# Reading a helix-and-strand interface on an Aspergillus hemolysin

The target is an aegerolysin-type hemolysin from Aspergillus.

Target sequence: MRTYVGRLTTSVTIKDETCSFSINGGLRTGATAVVVSSWTNDMHGKPNKGPFFLSGTITKLEDGKIDIFGDKSNYYWWQGTVSENGNTLTLEMWATKTGRYSGPIEYRLEFDDDSV

Starting binder sequence: EEVTDIPLAKGSSVRVRRRDGDVEFTFRTADGTEHTLELEKPTPEDARLGLKAFIATMMYHFAR

Predicted starting complex, target first:
């Protein structure tokens, strides 16, 4: 299990948040990737009272490029790059209603549990 | 209903509560502030991965 942590700088829609991706096993197409954000506002500008969870899947991983799509169709997805050593994800967040929502943001590998 | 308490660094903790297939994570800082995330009928894999992501997010955002 690999957990990547990123700090989101302020924008109109994201203000001073921490966001983590936990991926089942190694980086590969078809791996489950879940997201938790500290999220103080949702993508519609409505105040959120706390953390936010999405379940997703790595849908593309080739030539250092990675796509992570939310499992509930295309409401949210992340796209970007993986560093050569696999320790950094650089991702833009996208939403169906707003287009590019944030990023690119660096998520650094903080926790690598070799459990299968 | 099943409840598990997991101590964390810096006086923080996380509580995992399972009820009717739903899962709730509650992060508590040393000063007693709480943050809660509810998962509706998660798969076991989503719950396991979600717990790790929740702990990482909460510790890095609130406890560092």
């Amino acid at each position: 299990m690999r957990t990547y942590v990123g700090r989101l700088t302020t924008s109109v829609t994201i203000k001073d948040e921490t966001c983590s991706f936990s991926i089942n096993g190694g980086l590969r197409t078809g791996a489950t990737a879940v997201v938790v954000s500290s999220w103080t506002n949702d993508m519609h500008g409505k105040p959120n009272k706390g953390p936010f969870f999405l379940s997703g899947t790595i849908t593309k991983l080739e030539d250092g490029k990675i796509d992570i799509f939310g499992d509930k169709s295309n409401y949210y997805w992340w796209q970007g790059t993986v560093s050569e050593n696999g320790n950094t994800l650089t991702l833009e967040m996208w939403a169906t209603k707003t287009g590019r929502y944030s990023g690119p943001i660096e998520y650094r590998l903080e926790f690598d549990d070799d459990s299968v | 209903e099943e409840v598990t308490d997991i101590p964390l660094a810096k006086g923080s903790s996380v509580r995992v509560r399972r009820r009717d297939g739903d899962v709730e994570f509650t992060f508590r800082t040393a000063d007693g502030t709480e943050h809660t995330l509810e998962l509706e009928k998660p798969t076991p894999e989503d719950a396991r991965l979600g717990l790790k992501a929740f702990i990482a997010t909460m510790m890095y955002h609130f406890a560092r």

Nobody measured binding here; every structure and every effect described below was computed by a structure prediction model.

## The end of the helix and the strand before it

The first design carried T33E + H61K. Thr33, on a strand of the binder, had no steady contact with the target. His61, near the end of the binder's helix, lay against the target's Asp16, Glu17, Thr18 and Ser38, and its side chain hydrogen-bonded to Thr18. Here T33E + H61K was predicted to lower binding. Glu33 still touched nothing steadily, while Lys61 hydrogen-bonded to the backbone of Asp16 and kept Thr18 and Ser38. Elsewhere, the binder's Leu37 lost Val36 and its Glu45 lost its packing against Asn24 and Thr32. The contacts do not show which mutation was responsible. The starting design remained the template.

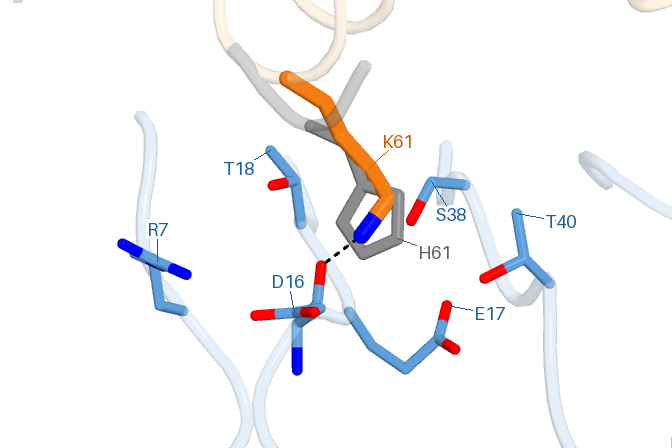
Close-up of H61K beside the target's Asp16, Thr18 and Ser38, with the old side chain gray, the new one orange and the target's residues blue. Only one of the repeated predictions is pictured each time, with dashes for its possible hydrogen bonds; the discussion ignores those that don't recur across predictions.

The second design combined L37E + A56D. Leu37, on the same strand, sat among the target's Val36, Pro51, Phe52 and Phe53. Ala56, on the helix, only grazed Thr3, Val5 and Ser20. Set against the template, the L37E + A56D variant was predicted to be far inferior in binding. The model could not place it reliably, so no new contacts can be described. A likely reason is that Glu37 would set a negative charge among nonpolar side chains, though Asp56 may have contributed. The template stood.

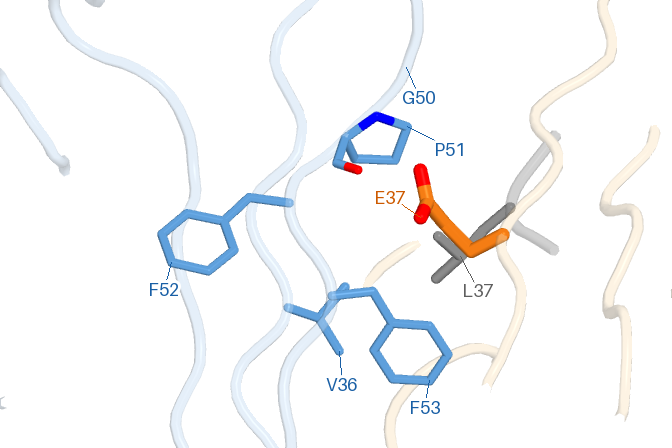
Close-up of L37E near the target's Val36, Pro51, Phe52 and Phe53.

## The helix beside Met1 and Glu110

Next came K52R + Y60E, both on the helix. Lys52 packed against the target's Met1 and Phe111. Tyr60 lay against Val5 and Glu110, with a side-chain hydrogen bond to Glu110 and a backbone one to Arg7. Predicted binding verdict for K52R + Y60E in the binder: much worsened. Arg52 formed a salt bridge with Glu110 and kept Phe111, but Glu60 held no steady contact. The whole pose shifted, and Leu37 lost Val36, Pro51 and Phe52. Repulsion between Glu60 and the target's Glu110 may explain this, since both are negatively charged. The template did not change.

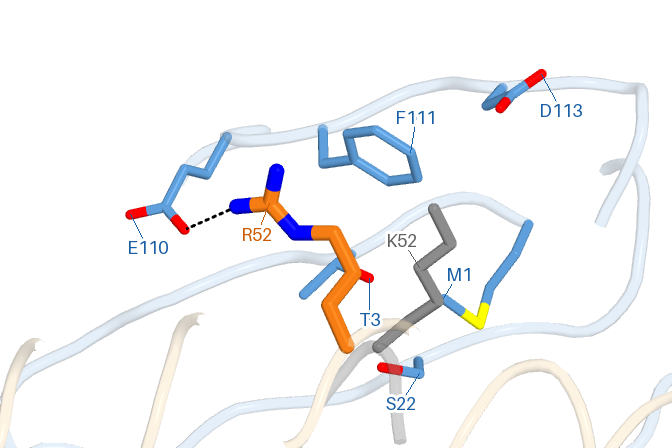
Close-up of K52R near the target's Met1, Glu110 and Phe111.

The fourth design paired D46E + K52Q. Asp46, on the helix, touched the target's Phe53 and hydrogen-bonded to Ser55; Lys52 still rested on Met1 and Phe111. Bearing the D46E + K52Q substitutions, the binder was predicted to bind the target more strongly. Glu46, longer but with the same charge, kept the hydrogen bond to Ser55 and packed there instead of on Phe53. Gln52 touched Thr3 as well as Met1 and Phe111. His61 gained Trp39, while a few contacts of Leu37, Met58 and His61 were lost. With gains and losses mixed, the contacts do not say which mutation helped. Both were carried forward, and this design became the template.

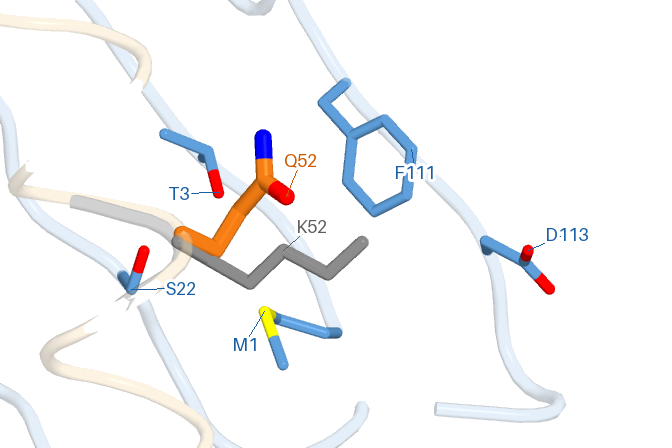
Close-up of K52Q near the target's Met1, Thr3 and Phe111.

## The middle of the helix

L49G + M58K followed. Leu49 was in the thick of the interface, touching the target's Met1, Ser22, Ile23, Asn24, Thr32 and Val34, with a backbone hydrogen bond to Ser22. Met58 rested on Pro51. The L49G + M58K pair was predicted to leave the binder's hold on the target much looser than the template's. No trustworthy pose emerged. Glycine has no side chain with which to fill Leu49's place, which probably hurt, but Lys58 also put a charge beside Pro51, and the two effects were not separated. The template was kept.

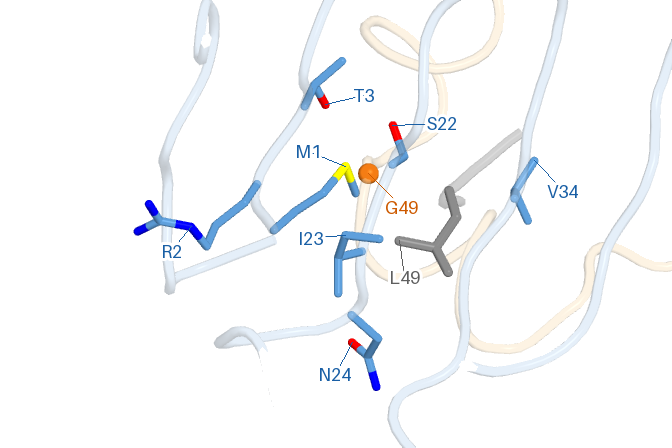
Close-up of L49G near the target's Met1, Ser22, Ile23, Asn24 and Val34, with the variant laid onto the template's pose.

The sixth design carried E45F + F54R. Glu45, near the start of the helix, hydrogen-bonded to the target's Asn24 and Thr32 and packed against both. Phe54, farther along, pressed on Val36 and Pro51. The E45F + F54R variant looked, by prediction, like a much worse binder than the template. Its position on the target could not be modelled with confidence. The pair exchanged a polar group beside polar residues for an aromatic ring, and an aromatic ring beside nonpolar residues for a charge; either mismatch could be at fault. The template stayed in place.

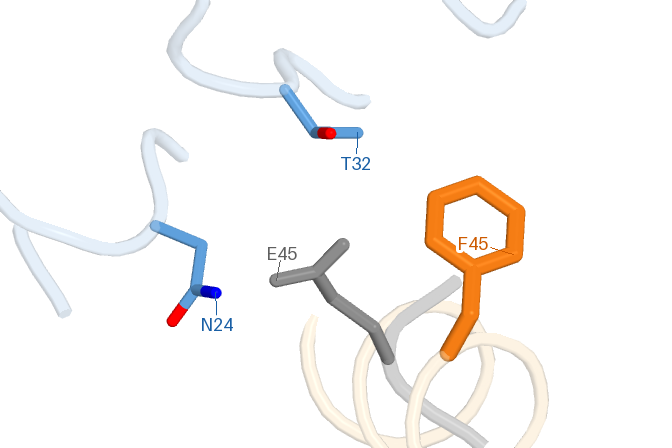
Close-up of E45F beside the target's Asn24 and Thr32.

F54R then returned with a different partner, as F54R + R64K. Phe54 again started on the target's Val36 and Pro51. Arg64, in the binder's closing loop, lay near Arg7, a residue of like charge. Here F54R + R64K was predicted to lower binding severely, and again the model gave no dependable pose. Because R64K keeps the positive charge, the charge brought to the nonpolar patch by Arg54 is the likelier cause, though no variant tested it alone. The template was unchanged.

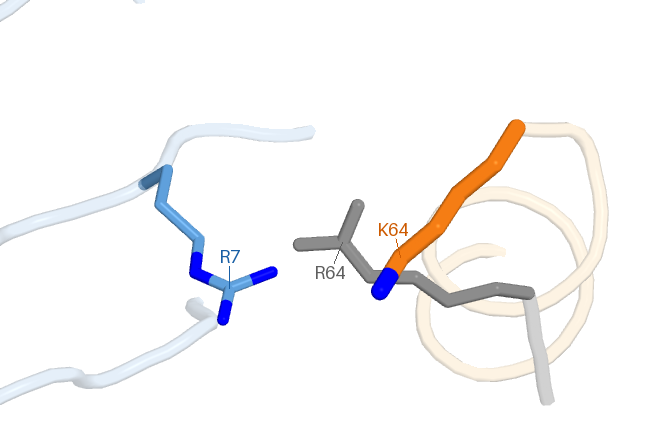
Close-up of R64K near the target's Arg7, with the variant laid onto the template's pose.

The eighth design was E46R + L49V. Glu46 hydrogen-bonded to the target's Ser55 and packed on it, while Leu49 kept its broad set of contacts from Met1 to Val34. Set against the template, the E46R + L49V variant was predicted to be far inferior in binding. The binder settled in a different pose: Arg46 formed a salt bridge with Glu110, hydrogen-bonded to that residue's backbone and touched Phe111, while Val49 met only Val5 and Thr18. Valine, being smaller, may not have held the original placement, but the reversed charge at position 46 could equally have drawn the helix away. The template carried on.

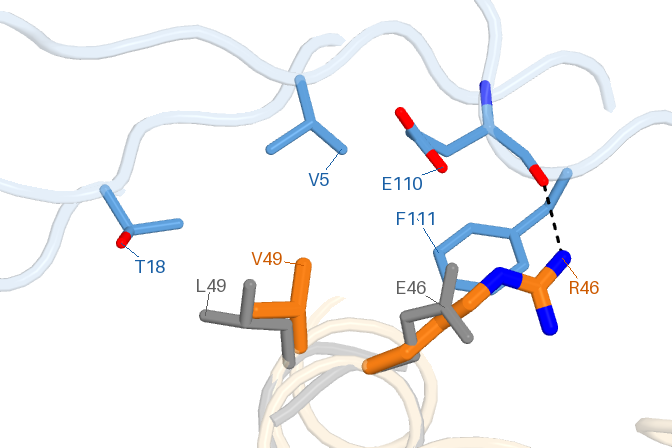
Close-up of L49V and E46R near the target's Val5, Thr18, Glu110 and Phe111, with the old binder laid onto the new pose.

## Tyr60 and the polar edge at Asn24 and Thr32

T36R + Y60F came next. Thr36, on the binder's strand, made only marginal contact with the target's Pro51. Tyr60 packed on Val5 and Glu110 and had its hydrogen bonds to Glu110 and, through its backbone, Arg7. Predicted binding verdict for T36R + Y60F in the binder: steady. Arg36 was as marginal as Thr36 had been. Phe60 kept Val5 and Glu110 but lost both hydrogen bonds, and His61 exchanged Trp39 for Ser38. The ring's packing may therefore matter more than the hydroxyl. Neither mutation was carried forward.

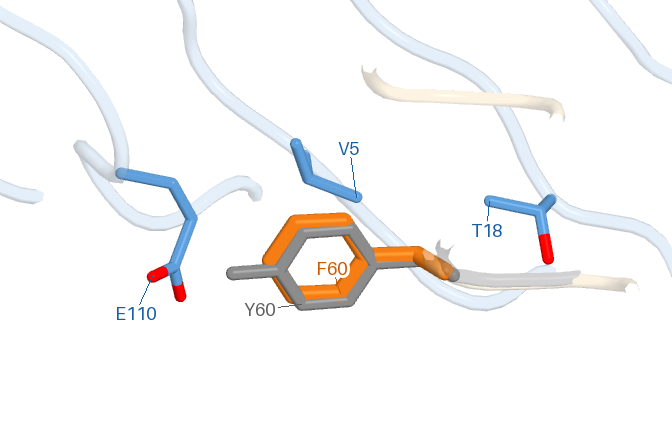
Close-up of Y60F near the target's Val5, Thr18 and Glu110.

In E45R + G50D, Glu45 began with its hydrogen bonds to the target's Asn24 and Thr32, and Gly50, one helix turn on, just brushed Val34, Val36 and Phe53. Bearing the E45R + G50D substitutions, the binder was predicted to bind the target far less strongly, and no pose could be trusted. Gly50 faces nonpolar residues at close quarters, so a larger, charged side chain there is a plausible cause; the reversed charge at position 45 is another. The template was retained.

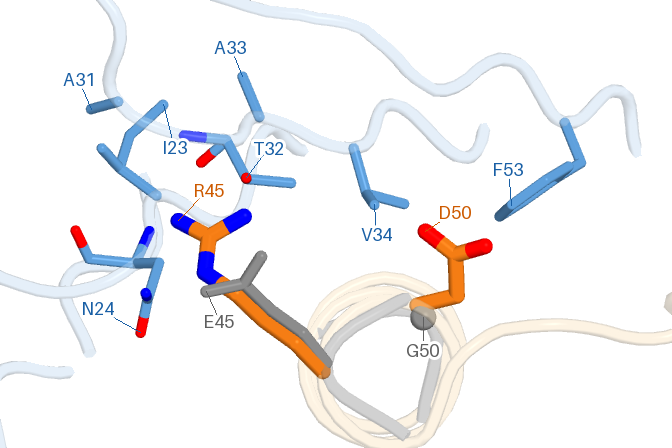
Close-up of E45R and G50D near the target's Asn24, Thr32, Val34 and Phe53, with the variant laid onto the template's pose.

The next design, E45T + R48E, altered Glu45 again, together with Arg48, which packed on the target's Met1 and hydrogen-bonded to Asn24. E45T + R48E was predicted to leave the binder's hold on the target as it was in the template. Thr45 still packed against Asn24 and Thr32, though without hydrogen bonds, and Glu48 still packed on Met1 but lost its bond to Asn24. Met58 and His61 gained Ser38, and His61 lost Trp39. Retained packing may have made up for the missing hydrogen bonds. The template stayed as it was.

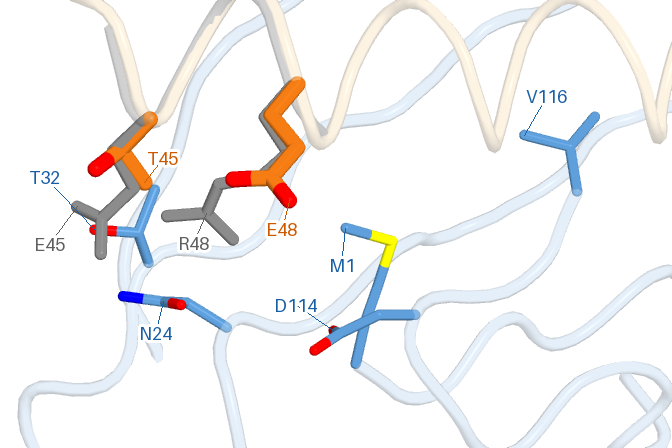
Close-up of E45T and R48E near the target's Met1, Asn24 and Thr32.

F54K + Y60W changed two aromatic residues of the helix: Phe54, on the target's Val36 and Pro51, and Tyr60, on Val5 and Glu110. The F54K + Y60W variant looked, by prediction, like a much worse binder than the template, and its pose was unreliable. Lys54, like Arg54 before it, would bring a positive charge to a nonpolar patch, which is the simplest explanation. The larger ring of Trp60 cannot be cleared of blame. The template held.

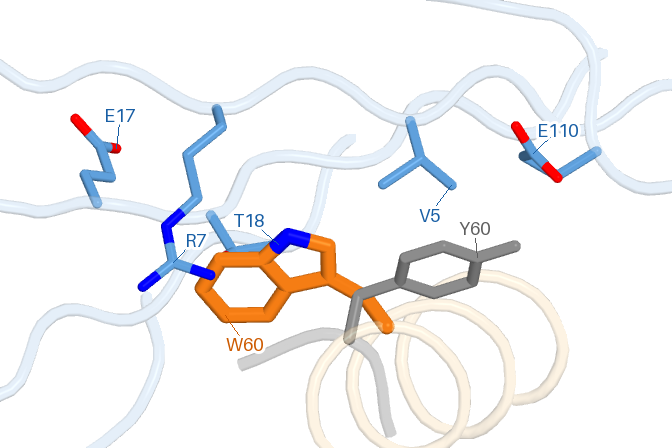
Close-up of Y60W near the target's Val5, Arg7, Thr18 and Glu110, with the variant laid onto the template's pose.

Q52R + Y60H revisited two neighbors. Gln52 touched the target's Met1, Thr3 and Phe111, and Tyr60 had its usual packing and hydrogen bonds. Here Q52R + Y60H was predicted to keep binding steady. Arg52 kept only Met1. His60 stayed against Val5 and Glu110 but, like Phe60, lost the hydrogen bonds. Leu37 regained Phe52, and Met58 and His61 touched Ser38, while His61 lost Trp39. An aromatic ring at position 60 again seemed to be enough. Neither mutation entered the template.

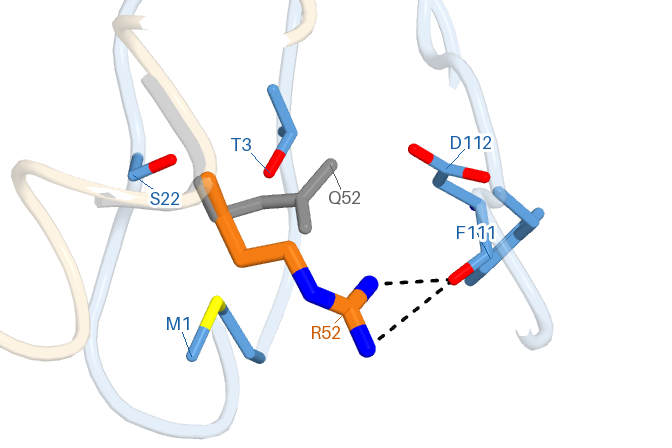
Close-up of Q52R near the target's Met1, Thr3 and Phe111.

## The leucines and their neighbors

L39F + E45Y joined the strand to the helix. Leu39 packed on the target's Phe53, and Glu45 on Asn24 and Thr32. Set against the template, the L39F + E45Y variant was predicted to be far inferior in binding. Phe39 still packed on Phe53, but Tyr45 touched only Asn24 and made no hydrogen bonds. Glu46 lost its packing on Ser55 and His61 lost Trp39, while Leu37, Met58 and His61 each gained a contact. Tyrosine's bulk may suit the polar edge poorly, yet these modest changes do not account for so large a drop. The template remained.

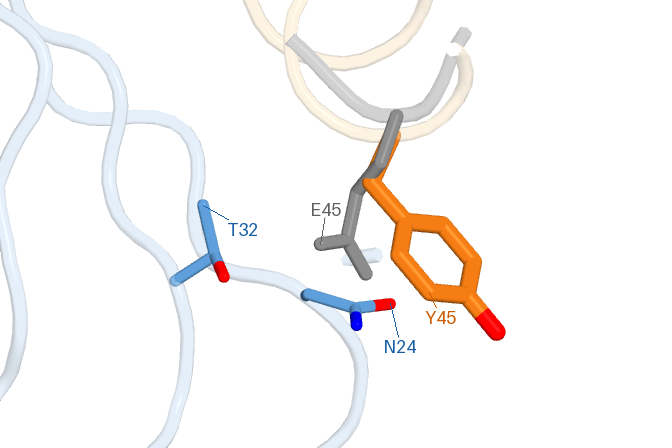
Close-up of E45Y beside the target's Asn24 and Thr32.

L49Q + A53V again involved Leu49, with its many contacts around the target's Ile23 and Val34. Ala53, one turn along, touched Val36 and made a backbone hydrogen bond to Ser22. Predicted binding verdict for L49Q + A53V in the binder: much worsened, with no credible pose. Glutamine is polar where leucine had been greasy, which may be the reason, but valine's extra bulk at position 53 could also have disturbed the close approach. The template was not replaced.

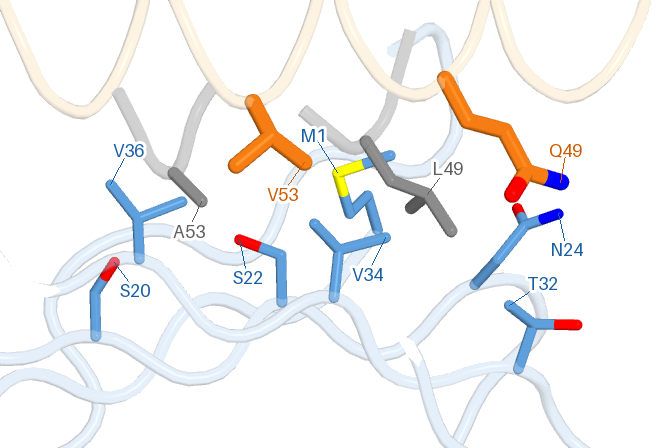
Close-up of L49Q and A53V near the target's Met1, Ser22, Val34 and Val36.

F54V + H61Y altered Phe54, on the target's Val36 and Pro51, and His61, which in this template packed on Asp16, Glu17, Thr18 and Trp39 and hydrogen-bonded to Thr18 and Thr40. Bearing the F54V + H61Y substitutions, the binder was predicted to bind the target far less strongly, and its placement was uncertain. Valine is nonpolar but much smaller than phenylalanine, so it may have left the patch underfilled. Tyr61 could also have contributed. The template survived.

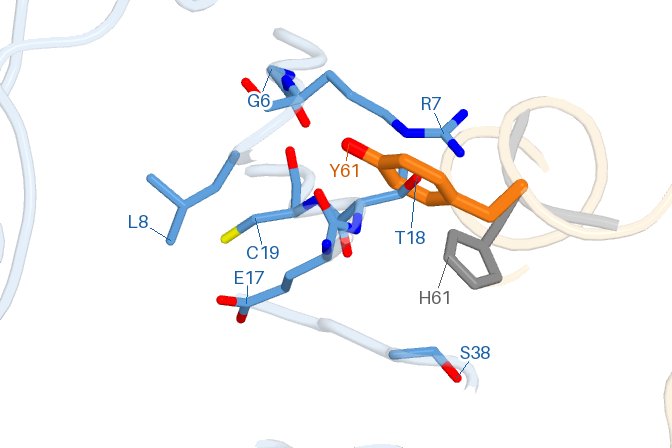
Close-up of H61Y near the target's Arg7, Glu17, Thr18 and Ser38, with the variant laid onto the template's pose.

L39H + L49F changed both leucines, Leu39 on the target's Phe53 and Leu49 amid Met1, Ser22, Ile23, Asn24, Thr32 and Val34. L39H + L49F was predicted to leave the binder's hold on the target much looser than the template's, and no firm pose was found. Phenylalanine is nonpolar but bulkier and more rigid than leucine, so its fit at position 49 may have been poor; histidine's polarity may have counted at position 39. The template was unaltered.

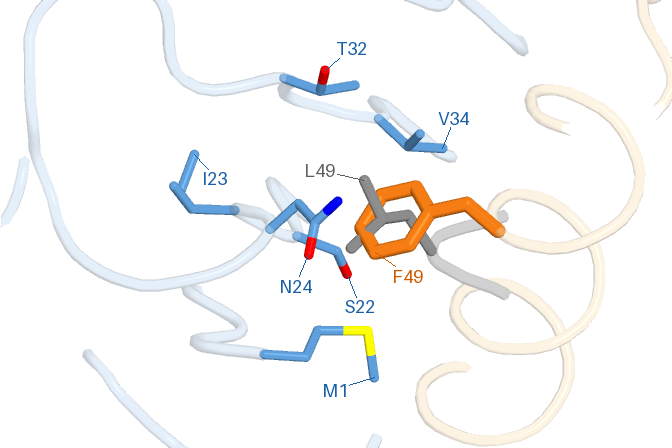
Close-up of L49F near the target's Met1, Ile23, Asn24, Thr32 and Val34.

## The last helix turns and Gly50

A56T + H61K brought back a mutation from the first design with a new partner. Ala56 only grazed the target's Thr3, Val5 and Ser20, and His61 packed near Asp16 and hydrogen-bonded to Thr18 and Thr40. The A56T + H61K variant looked, by prediction, like a better binder than the template. Thr56 now packed on Thr3, Val5, Ser20 and Glu110. Lys61 formed a salt bridge with Asp16, hydrogen-bonded to its backbone and to Thr40, and packed on Thr18, Ser38 and Trp39. Opposite charges at Lys61 and Asp16 probably helped, as may the fuller contact of Thr56, but the two were not separated. Both mutations were carried forward into a new template.

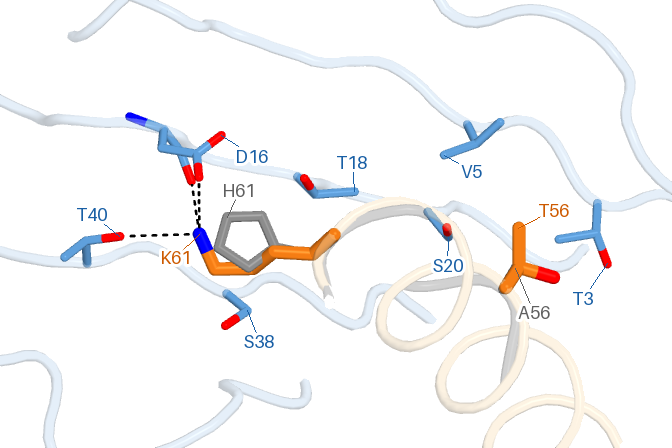
Close-up of H61K and A56T near the target's Thr3, Val5, Asp16, Ser20 and Thr40.

E45R + G50L was then tried on that template. Glu45 still hydrogen-bonded to the target's Asn24 and Thr32, and Gly50 still brushed Val34, Val36 and Phe53. Here E45R + G50L was predicted to lower binding severely. Arg45 kept a hydrogen bond to Thr32 but lost Asn24, and Leu50 packed on Val34 and Phe53. Leu37 lost Val36, and Glu46 lost Ser55 altogether, despite new contacts from His35, Leu37 and Lys61. Leu50's bulk may have pushed its neighbors out of place, though Arg45 remains a second suspect. The template was kept.

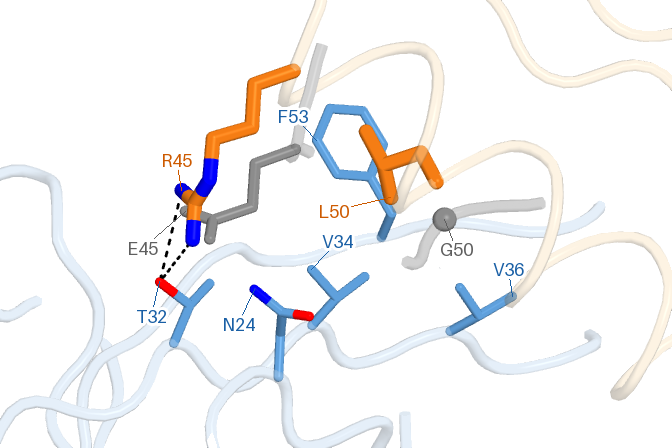
Close-up of E45R and G50L near the target's Asn24, Thr32, Val34 and Phe53.

The best design overall was therefore the start plus D46E + K52Q + A56T + H61K, with binding predicted to be far better than the start's.

Final binder sequence: EEVTDIPLAKGSSVRVRRRDGDVEFTFRTADGTEHTLELEKPTPEEARLGLQAFITTMMYKFAR

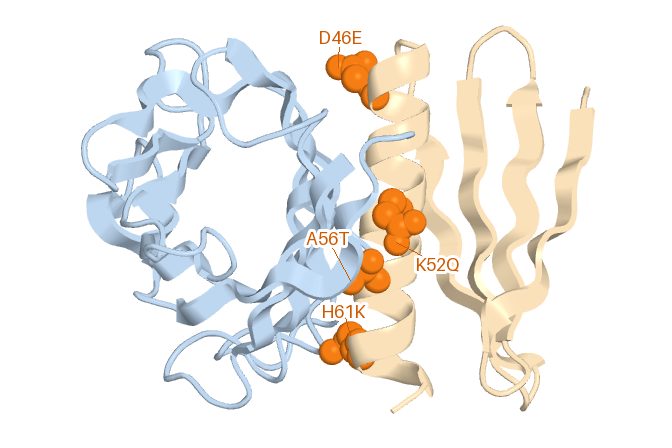
The whole final complex, with the target pale blue, the binder pale orange and the side chains that differ from the start shown as orange spheres.

## What this target wants from a binder

The predictions favor a nonpolar core on the binder: Leu37 and Leu39 on the strand, with Leu49, Phe54 and Met58 on the helix, set against the target's Met1, Val34, Val36, Pro51 and Phe53. Every replacement tried at these five positions came out far worse. At position 49 glycine, valine, glutamine and phenylalanine all failed, and at position 54 so did arginine, lysine and valine, which suggests that size matters as well as greasiness. All of these came in pairs, so the share of each is inferred.

Around that core the demands are more specific. Position 45 faces Asn24 and Thr32 and favors a compact polar side chain: glutamate was kept and threonine held steady, whereas designs with arginine, phenylalanine or tyrosine fell sharply. Position 60 favors an aromatic ring beside Val5 and Glu110. Phenylalanine and histidine held steady there, while glutamate and tryptophan appeared only in designs that did far worse.

Glu46 beside Ser55, Gln52 near Met1, Thr56 over Thr3 and Val5, and Lys61 facing Asp16 belong to the best design, but each arrived with a partner. Lys61 also appeared in a design that did worse, so its value may depend on its surroundings. Position 52 seems forgiving, since arginine there held steady in one pairing.

What the predictions advise against is charge in the nonpolar core, a negative charge near Glu110 at position 60 and, more tentatively, any side chain larger than glycine at position 50, where both attempts also carried E45R.